Designing a Minibinder for a Flavobacterium Endo-arabinase

The surface that the binder covers on its target, an endo-arabinase from Flavobacterium, is built from strands, adjoining loops and a few helical residues. It mixes hydrophobic side chains with polar and charged ones.

Target sequence: MKLKLVLYLIPSLILLSCNSKTDDAQAIKSLLEKESSSWRLGDSKTHAACWHIQPYSKILISTVDGKTLDIPAENIIKPIANSSGGTSINTNYKMSIHDDNAWVSHDEVSIAKDGKKTFSHEIRLLEKINGDWKLVGQSIHAYK

Starting binder, a helical protein of 78 residues: NKKLEKAAKELLKEAKKSDELKKLKKPIKKLLKEAKKIKGPDELAKARDQLLRDASKVEGVDKRMLFARIFQAFDEAQ

The two are predicted to dock like this:
């Protein structure tokens, strides 16, 4: 009795991941809002964790009166003893996301404890590191 | 520290003109008086951190500006 069964190799089972992948755009938006709020709450640990400082990291601020402030990037993650307070509102997000790199433009209204508002246009530069989006650069352009 | 003296004088000059920095005039004047005694990186970092603590208590300003200006001044003093 001869078996004529052709044995074919079934490809290895595709491992089904039950991982819910976070939308990169939503993950980036959440990171940027967490960074902004943790700074103002004085949560230095959470704020520092939003950043991954690289040798090319740059933080620039253009002020309303025309000065450019160039902050040593490693200083952004240092602890601050007290909170600044206030809140911010970020709007008009636009994102360019490619693989593990992203840059984002948005607007910000910063609202001090006494209600005084300041306004900026912002560029944020991000990299995905070990599955998490992190800030690597920022440019803040204040206006009246 | 001569570099710190220079940086503190520049901060004080700006504080006389800036609504945001003017609330730090007193701490900046104190820093200027003490600047000659500040030696080495540890004392410089302590002085910076004290001015950052003073700035964290200022109300009615965007503290990103205050902290950025303080960091820049002390980076120049290194």
């Amino acid at each position: 009795m001869k078996l004529k069964l052709v044995l074919y190799l079934i490809p290895s089972l595709i491992l089904l991941s039950c991982n819910s992948k976070t939308d990169d755009a939503q993950a980036i938006k959440s990171l940027l809002e967490k960074e902004s709020s943790s700074w103002r709450l004085g949560d230095s640990k959470t704020h520092a964790a939003c950043w991954h400082i690289q040798p090319y990291s740059k933080i620039l601020i253009s002020t309303v009166d025309g000065k450019t402030l160039d902050i040593p990037a490693e200083n952004i993650i240092k602890p601050i003893a007290n909170s600044s307070g206030g809140t911010s509102i970020n709007t008009n997000y636009k994102m360019s996301i490619h693989d593990d790199n992203a840059w984002v433009s948005h607007d910000e209204v910063s609202i001090a404890k006494d209600g005084k508002k300041t306004f900026s246009h912002e560029i944020r530069l991000l990299e995905k590191i070990n599955g998490d989006w992190k800030l690597v650069g920022q440019s803040i352009h204040a206006y009246k | 520290n001569k570099k710190l003296e220079k940086a503190a004088k520049e901060l004080l000059k700006e504080a006389k003109k800036s609504d945001e920095l003017k609330k730090l005039k007193k701490p900046i004047k104190k820093l200027l008086k003490e600047a000659k005694k500040i030696k080495g990186p540890d004392e410089l970092a302590k002085a910076r951190d004290q001015l950052l603590r003073d700035a964290s208590k200022v109300e009615g300003v965007d503290k990103r500006m205050l902290f950025a200006r303080i960091f820049q001044a002390f980076d120049e003093a290194q």

Every structure and every effect on binding described here is computed, and none is measured. Each variant is made from, and compared with, the best design so far, called the baseline.

1. Problem: What happens when helix 4 of the starting binder receives p.Phe67Tyr and p.Gln72Ser? Solution: The variant is a far better predicted binder and becomes the baseline. The starting design cannot be placed reliably on the target, whereas Tyr67 now rests against target Trp39 and Ile80, and Ser72 against target Leu69. Tyrosine keeps an aromatic ring suited to those hydrophobic partners, and the smaller serine may let the helix sit closer. Since the changes arrive together, neither can claim the credit.

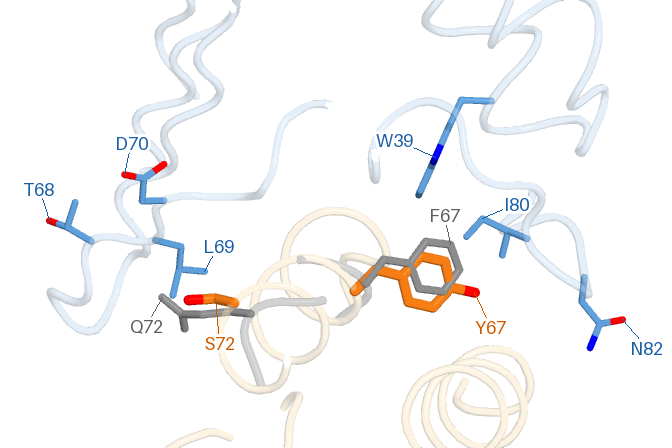
Changes p.Phe67Tyr and p.Gln72Ser near target Trp39, Leu69 and Ile80, with old side chains gray, new ones orange and target residues blue. Only one of the repeated predictions is pictured each time, with dashes for its possible hydrogen bonds; the description keeps to bonds found in a majority of the models.

2. Problem: How does helix 4 respond to p.Arg64Thr with p.Tyr67Arg? Solution: This variant falls far behind in the prediction and has no dependable placement. In the baseline, Arg64 lies against target Trp39 and Ile140 and forms salt bridges with target Glu108 and Glu122, despite the target's nearby Arg40. Threonine lacks that reach and charge, while arginine at 67 removes the ring beside target Trp39. Either loss could be responsible.

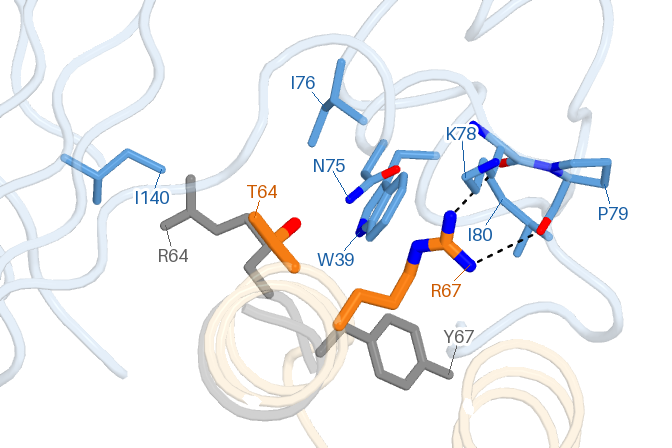
Changes p.Arg64Thr and p.Tyr67Arg with target Trp39, Ile80 and Ile140.

3. Problem: What follows from p.Glu14Tyr in helix 1 and p.Met65Ile in helix 4? Solution: Predicted binding is about level, so the baseline stays. Glu14's salt bridge to target Lys67 disappears, and Tyr14 only grazes target Asp65. Isoleucine, hydrophobic like methionine, preserves the contact with target Ile61. Elsewhere, gains such as a salt bridge from binder Glu20 to target Lys116 may offset losses such as the hydrogen bond from binder Asp62 to target Thr118.

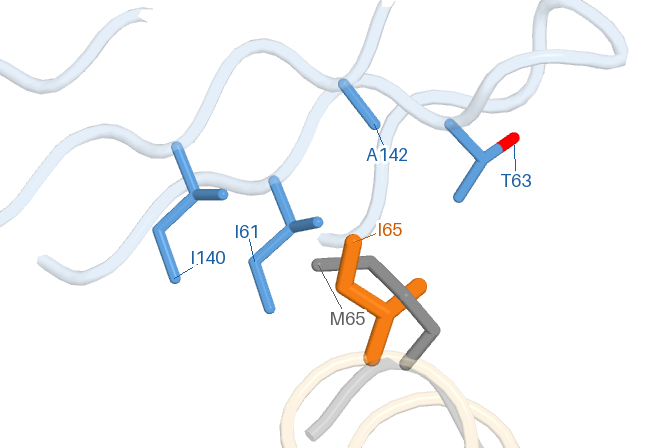
Change p.Met65Ile among target Ile61, Thr63, Ile140 and Ala142.

4. Problem: What if p.Glu14Ala is paired with p.Arg69Ile in helix 4? Solution: The pair underperforms badly in silico, leaving the binder's position uncertain. Glu14 and Arg69 form salt bridges with target Lys67 and Asp65, respectively, in the baseline. Neither nonpolar replacement can pair with a charge, which may explain the decline.

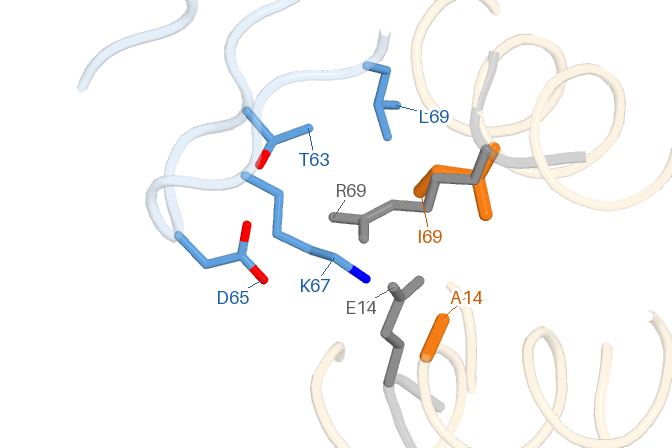
Changes p.Arg69Ile and p.Glu14Ala near target Asp65, Lys67 and Leu69.

5. Problem: What does p.Glu20Met do in a binder loop? Solution: The variant is predicted to bind more weakly and is set aside. Neither side chain holds a consistent contact with the target, so local chemistry offers no explanation. The effect may be indirect, since binder Arg69 loses its salt bridge to target Asp65 and binder Ser72 leaves target Leu69.

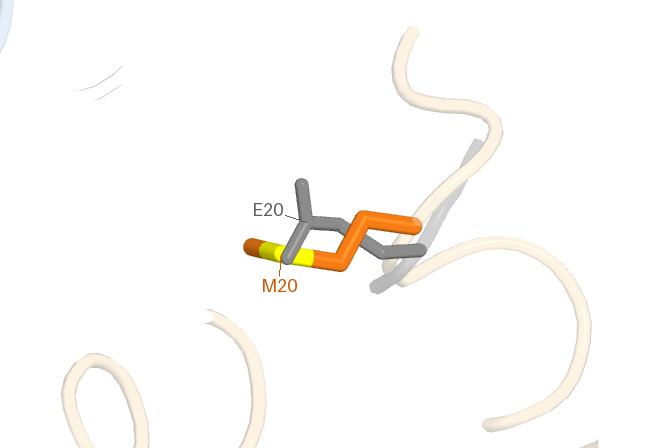
Change p.Glu20Met, with no target residue close enough to draw.

6. Problem: How do p.Met65Leu and p.Asp75Leu fare in helix 4? Solution: They give a much poorer predicted binder with no reliable binding arrangement. Met65 ordinarily meets target Ile61, and Asp75 meets target Pro72. Leucine alters the shape of the former and removes the charge of the latter. Variant 3 tolerates a branched residue at 65, which casts some suspicion on position 75, but neither change is isolated.

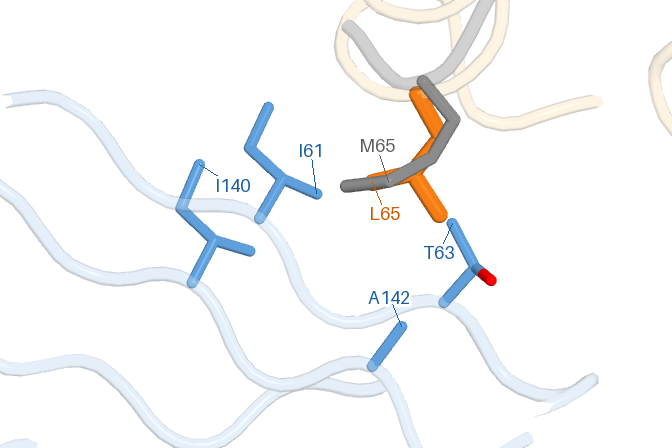
Change p.Met65Leu among target Ile61, Thr63, Ile140 and Ala142.

7. Problem: What is the effect of p.Arg69Trp alone? Solution: Modelled binding is far weaker, and the complex is no longer well defined. A flexible, positive side chain that reaches target Asp65 gives way to a bulky, neutral ring system. Lost charge, added bulk or both may be the cause.

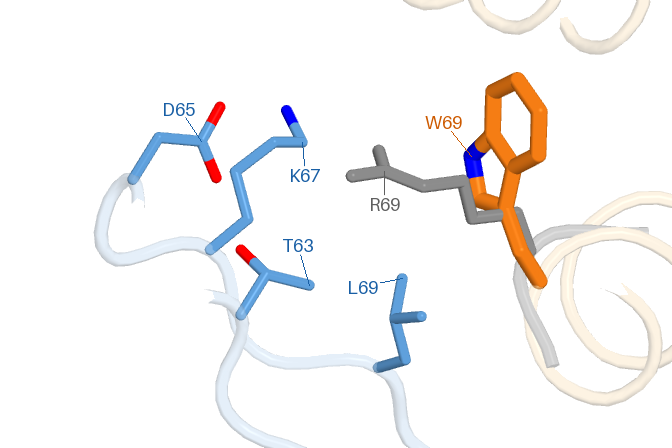
Change p.Arg69Trp near target Asp65, Lys67 and Leu69.

8. Problem: Where does p.Arg53Lys, in helix 3, leave the design? Solution: It roughly ties with the baseline in silico and is not carried forward. Arg53 merely brushes target Ala81, and lysine finds no lasting partner. With the charge preserved, there is apparently little to lose.

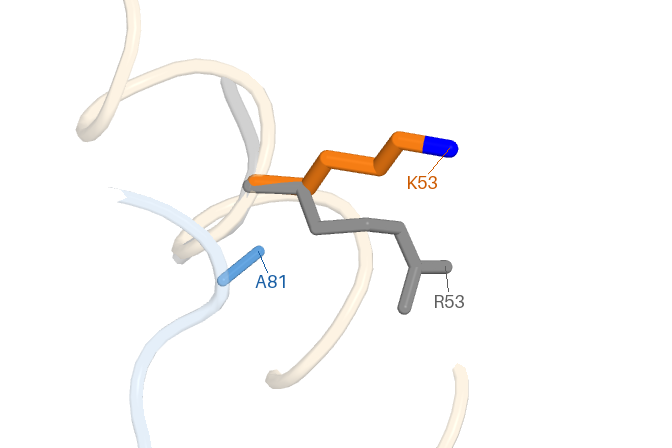
Change p.Arg53Lys beside target Ala81.

9. Problem: What comes of combining p.Arg64Pro and p.Arg69Met? Solution: The variant comes out far behind in the prediction, without a trustworthy placement. It removes the charges that pair Arg64 with target Glu108 and Glu122, and Arg69 with target Asp65. Proline also constrains the backbone and cannot copy arginine's long reach along target Trp39 and Ile140, so several causes are plausible.

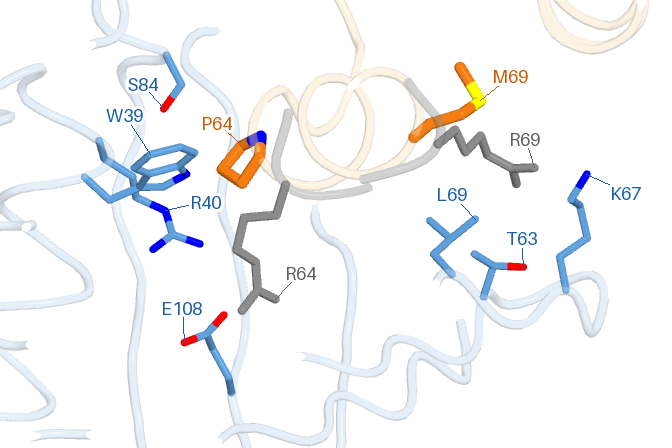
Changes p.Arg64Pro and p.Arg69Met with target Trp39, Leu69 and Glu108.

10. Problem: How does the binder take p.Arg53Trp together with the loop change p.Val61Ile? Solution: It is a poorer predicted binder. Trp53 turns a glancing contact with target Ala81 into fuller packing. Binder Ile61 skims target Ala112, as valine does, and also target Ser84, while binder Asp62 gains a hydrogen bond to target Ser110. These added contacts do not explain the decline.

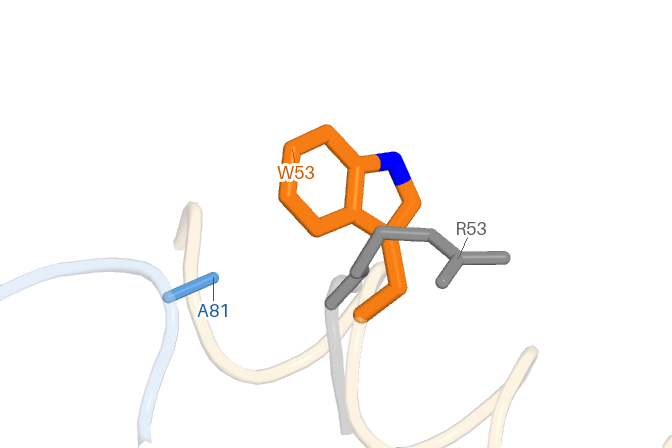
Change p.Arg53Trp beside target Ala81.

11. Problem: What does p.Arg69Ile do with Glu14 left in place? Solution: It is predicted to bind far more weakly. Ile69 settles against target Leu69, but the salt bridge to target Asp65 is gone, and binder Ser72 loses its own contact with that leucine. Hydrophobic packing seems a poor substitute for arginine here, and this change needs no help from p.Glu14Ala to cause a large drop.

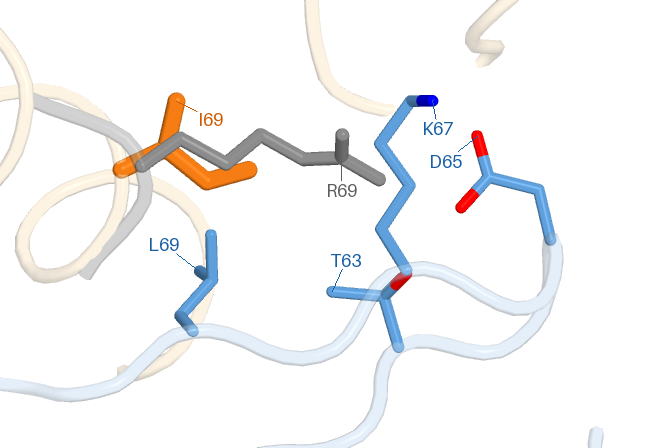
Change p.Arg69Ile near target Asp65, Lys67 and Leu69.

12. Problem: What happens with p.Phe71Met and p.Ser72Pro in helix 4? Solution: The variant greatly underperforms in silico and has no settled position. In the baseline, Phe71 lies across target Ile71, Asn75 and Lys78, while Ser72 meets target Leu69. Methionine lacks the ring's broad face, and proline within a helix interrupts backbone hydrogen bonding. Both could contribute.

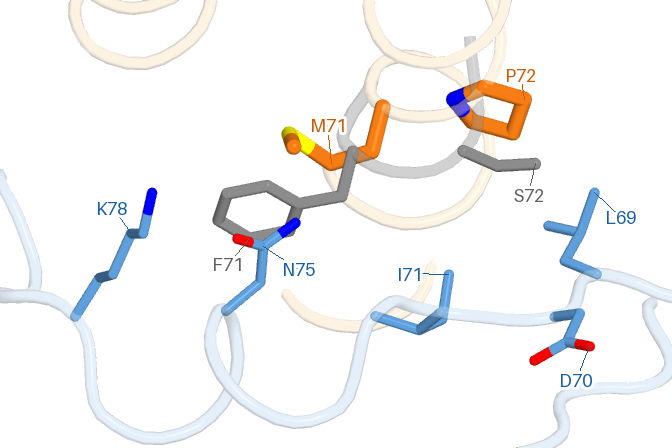
Changes p.Phe71Met and p.Ser72Pro near target Leu69, Ile71, Asn75 and Lys78.

13. Problem: And what of p.Ala68Asn with p.Phe71Pro, in the same helix? Solution: Expected binding is much weaker, and no clear complex emerges. Small Ala68 fits against target Ile71, where a larger, polar asparagine may be hard to accommodate. Proline removes Phe71's ring from the same patch and probably distorts the helix, though the effects cannot be separated.

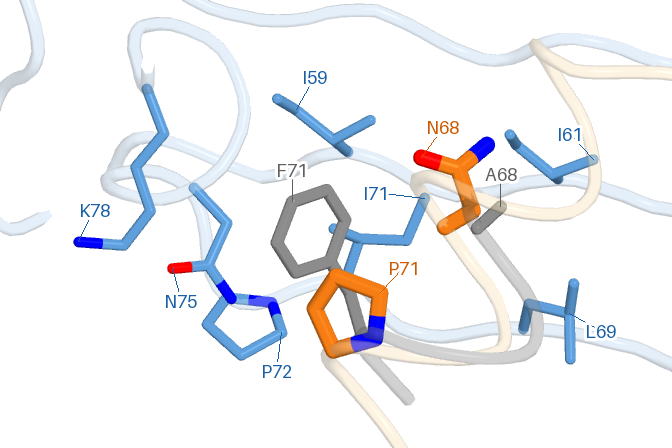
Changes p.Ala68Asn and p.Phe71Pro, overlaid on the baseline's pose, with target Ile61, Ile71 and Asn75.

14. Problem: How do p.Glu14Lys and p.Arg69Lys compare with the baseline? Solution: They come out far behind in the prediction, with the binder's placement in doubt. Lys14 would put a positive charge by target Lys67, Glu14's salt-bridge partner. Lys69 keeps a charge suited to target Asp65 but lacks arginine's reach and hydrogen-bonding geometry. Whether it would serve on its own remains open.

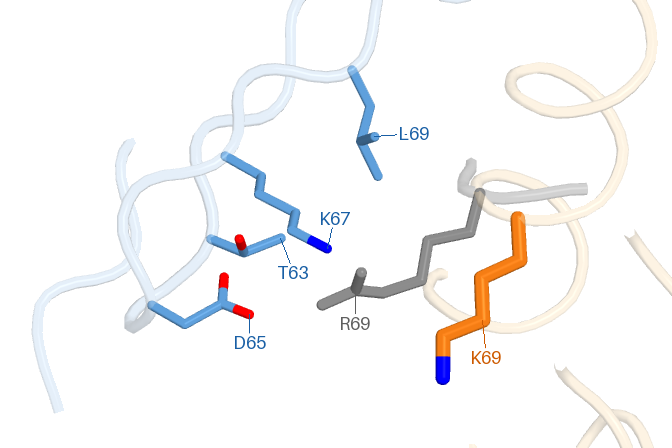
Change p.Arg69Lys near target Asp65, Lys67 and Leu69.

15. Problem: What results from p.Glu10Asp in helix 1 and p.Ser18Glu in the following loop? Solution: The result is a far poorer predicted binder that cannot be positioned with confidence. Glu10 and Ser18 make only light contact with target Lys67 and Asp65, respectively. Glu18 might repel that aspartate, but such faint contacts do not readily explain so large an effect.

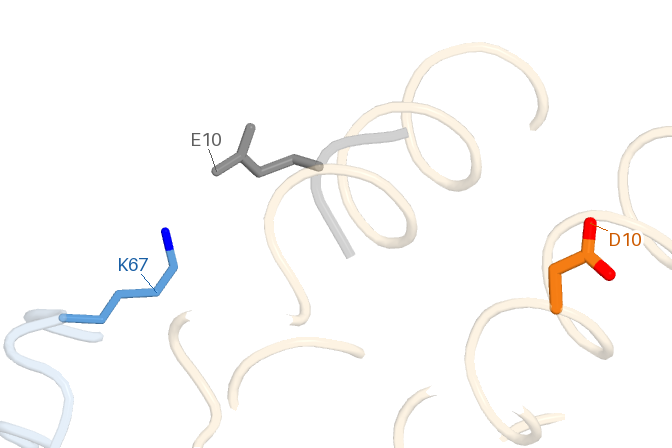
Change p.Glu10Asp, overlaid on the baseline's pose, beside target Lys67.

16. Problem: What happens when p.Glu20Met is joined by p.Tyr67Trp? Solution: The variant outperforms the baseline in silico, and both changes are carried forward. Where Tyr67 meets target Trp39 and Ile80, the larger Trp67 spans target Trp39, Ile71, Asn75 and Ile76. Position 20, previously without a steady partner, now touches target Thr63. Binder Arg53 and Glu59 gain contacts with target Asn82 and Lys113, respectively, while the losses include Arg69's salt bridge, so that bridge cannot be indispensable. Because p.Glu20Met alone underperforms, tryptophan probably drives the gain, perhaps by covering more hydrophobic surface.

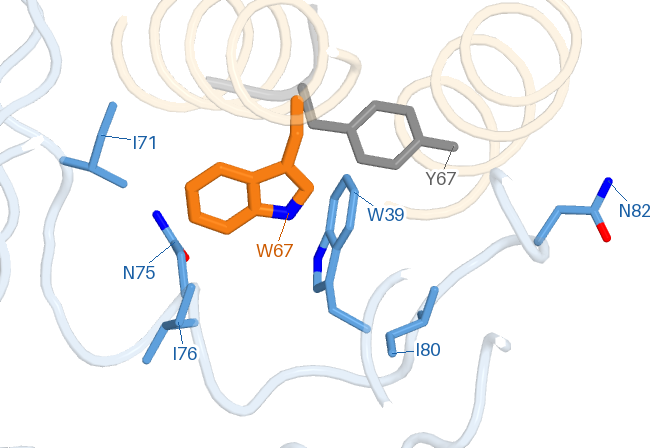
Change p.Tyr67Trp among target Trp39, Ile71, Asn75 and Ile76.

17. Problem: What does p.Lys63Tyr do, early in helix 4? Solution: The variant is predicted to bind more tightly and becomes the baseline. Tyrosine keeps lysine's packing against target Trp39 and Ser84 but gives up the hydrogen bond to that serine's backbone. Binder Ser56 gains contact with target Ser84, while some packing elsewhere lapses, including that of binder Met65 against target Ile140. An aromatic ring may suit the surface around Trp39 well enough to outweigh those losses.

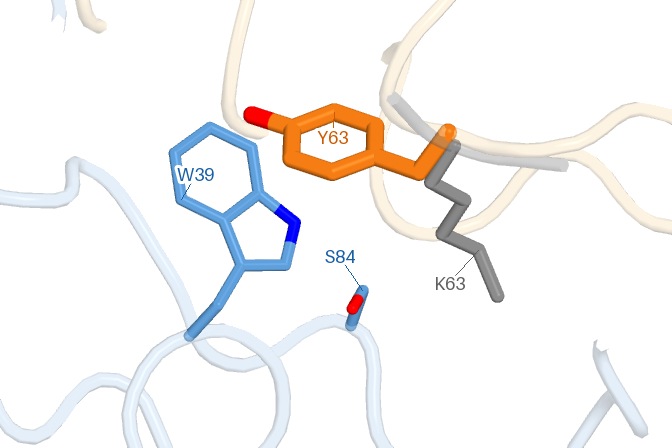
Change p.Lys63Tyr beside target Trp39 and Ser84.

The best design overall carries p.Glu20Met, p.Lys63Tyr, p.Phe67Trp and p.Gln72Ser. It is a far better predicted binder than the start, with a confidently modelled interface.

Final sequence: NKKLEKAAKELLKEAKKSDMLKKLKKPIKKLLKEAKKIKGPDELAKARDQLLRDASKVEGVDYRMLWARIFSAFDEAQ

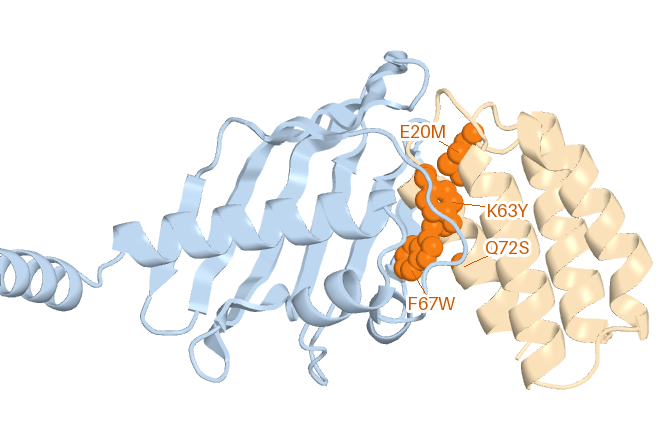
The final complex, with the target pale blue, the binder pale orange and side chains that differ from the start as orange spheres.

What, then, does this target want from a binder? The predictions favor an interface carried by helix 4, with aromatic residues at 63 and 67, tyrosine and tryptophan respectively, against target Trp39. They also favor keeping long, positive Arg64 by target Glu108 and Glu122, a hydrophobic residue at 65 by target Ile61, small residues at 68 and 72, and Phe71 by target Asn75 and Lys78, although the evidence for these comes from paired changes.

Arginine is favored at 69, where every variant with a replacement falls far behind. In the final model it rests on target Leu69 without its earlier salt bridge, so charge pairing may be only part of the reason. The predictions argue against proline in helix 4, against removing that helix's interface charges, and against assuming that extra contacts, such as those of tryptophan at 53, make a better design.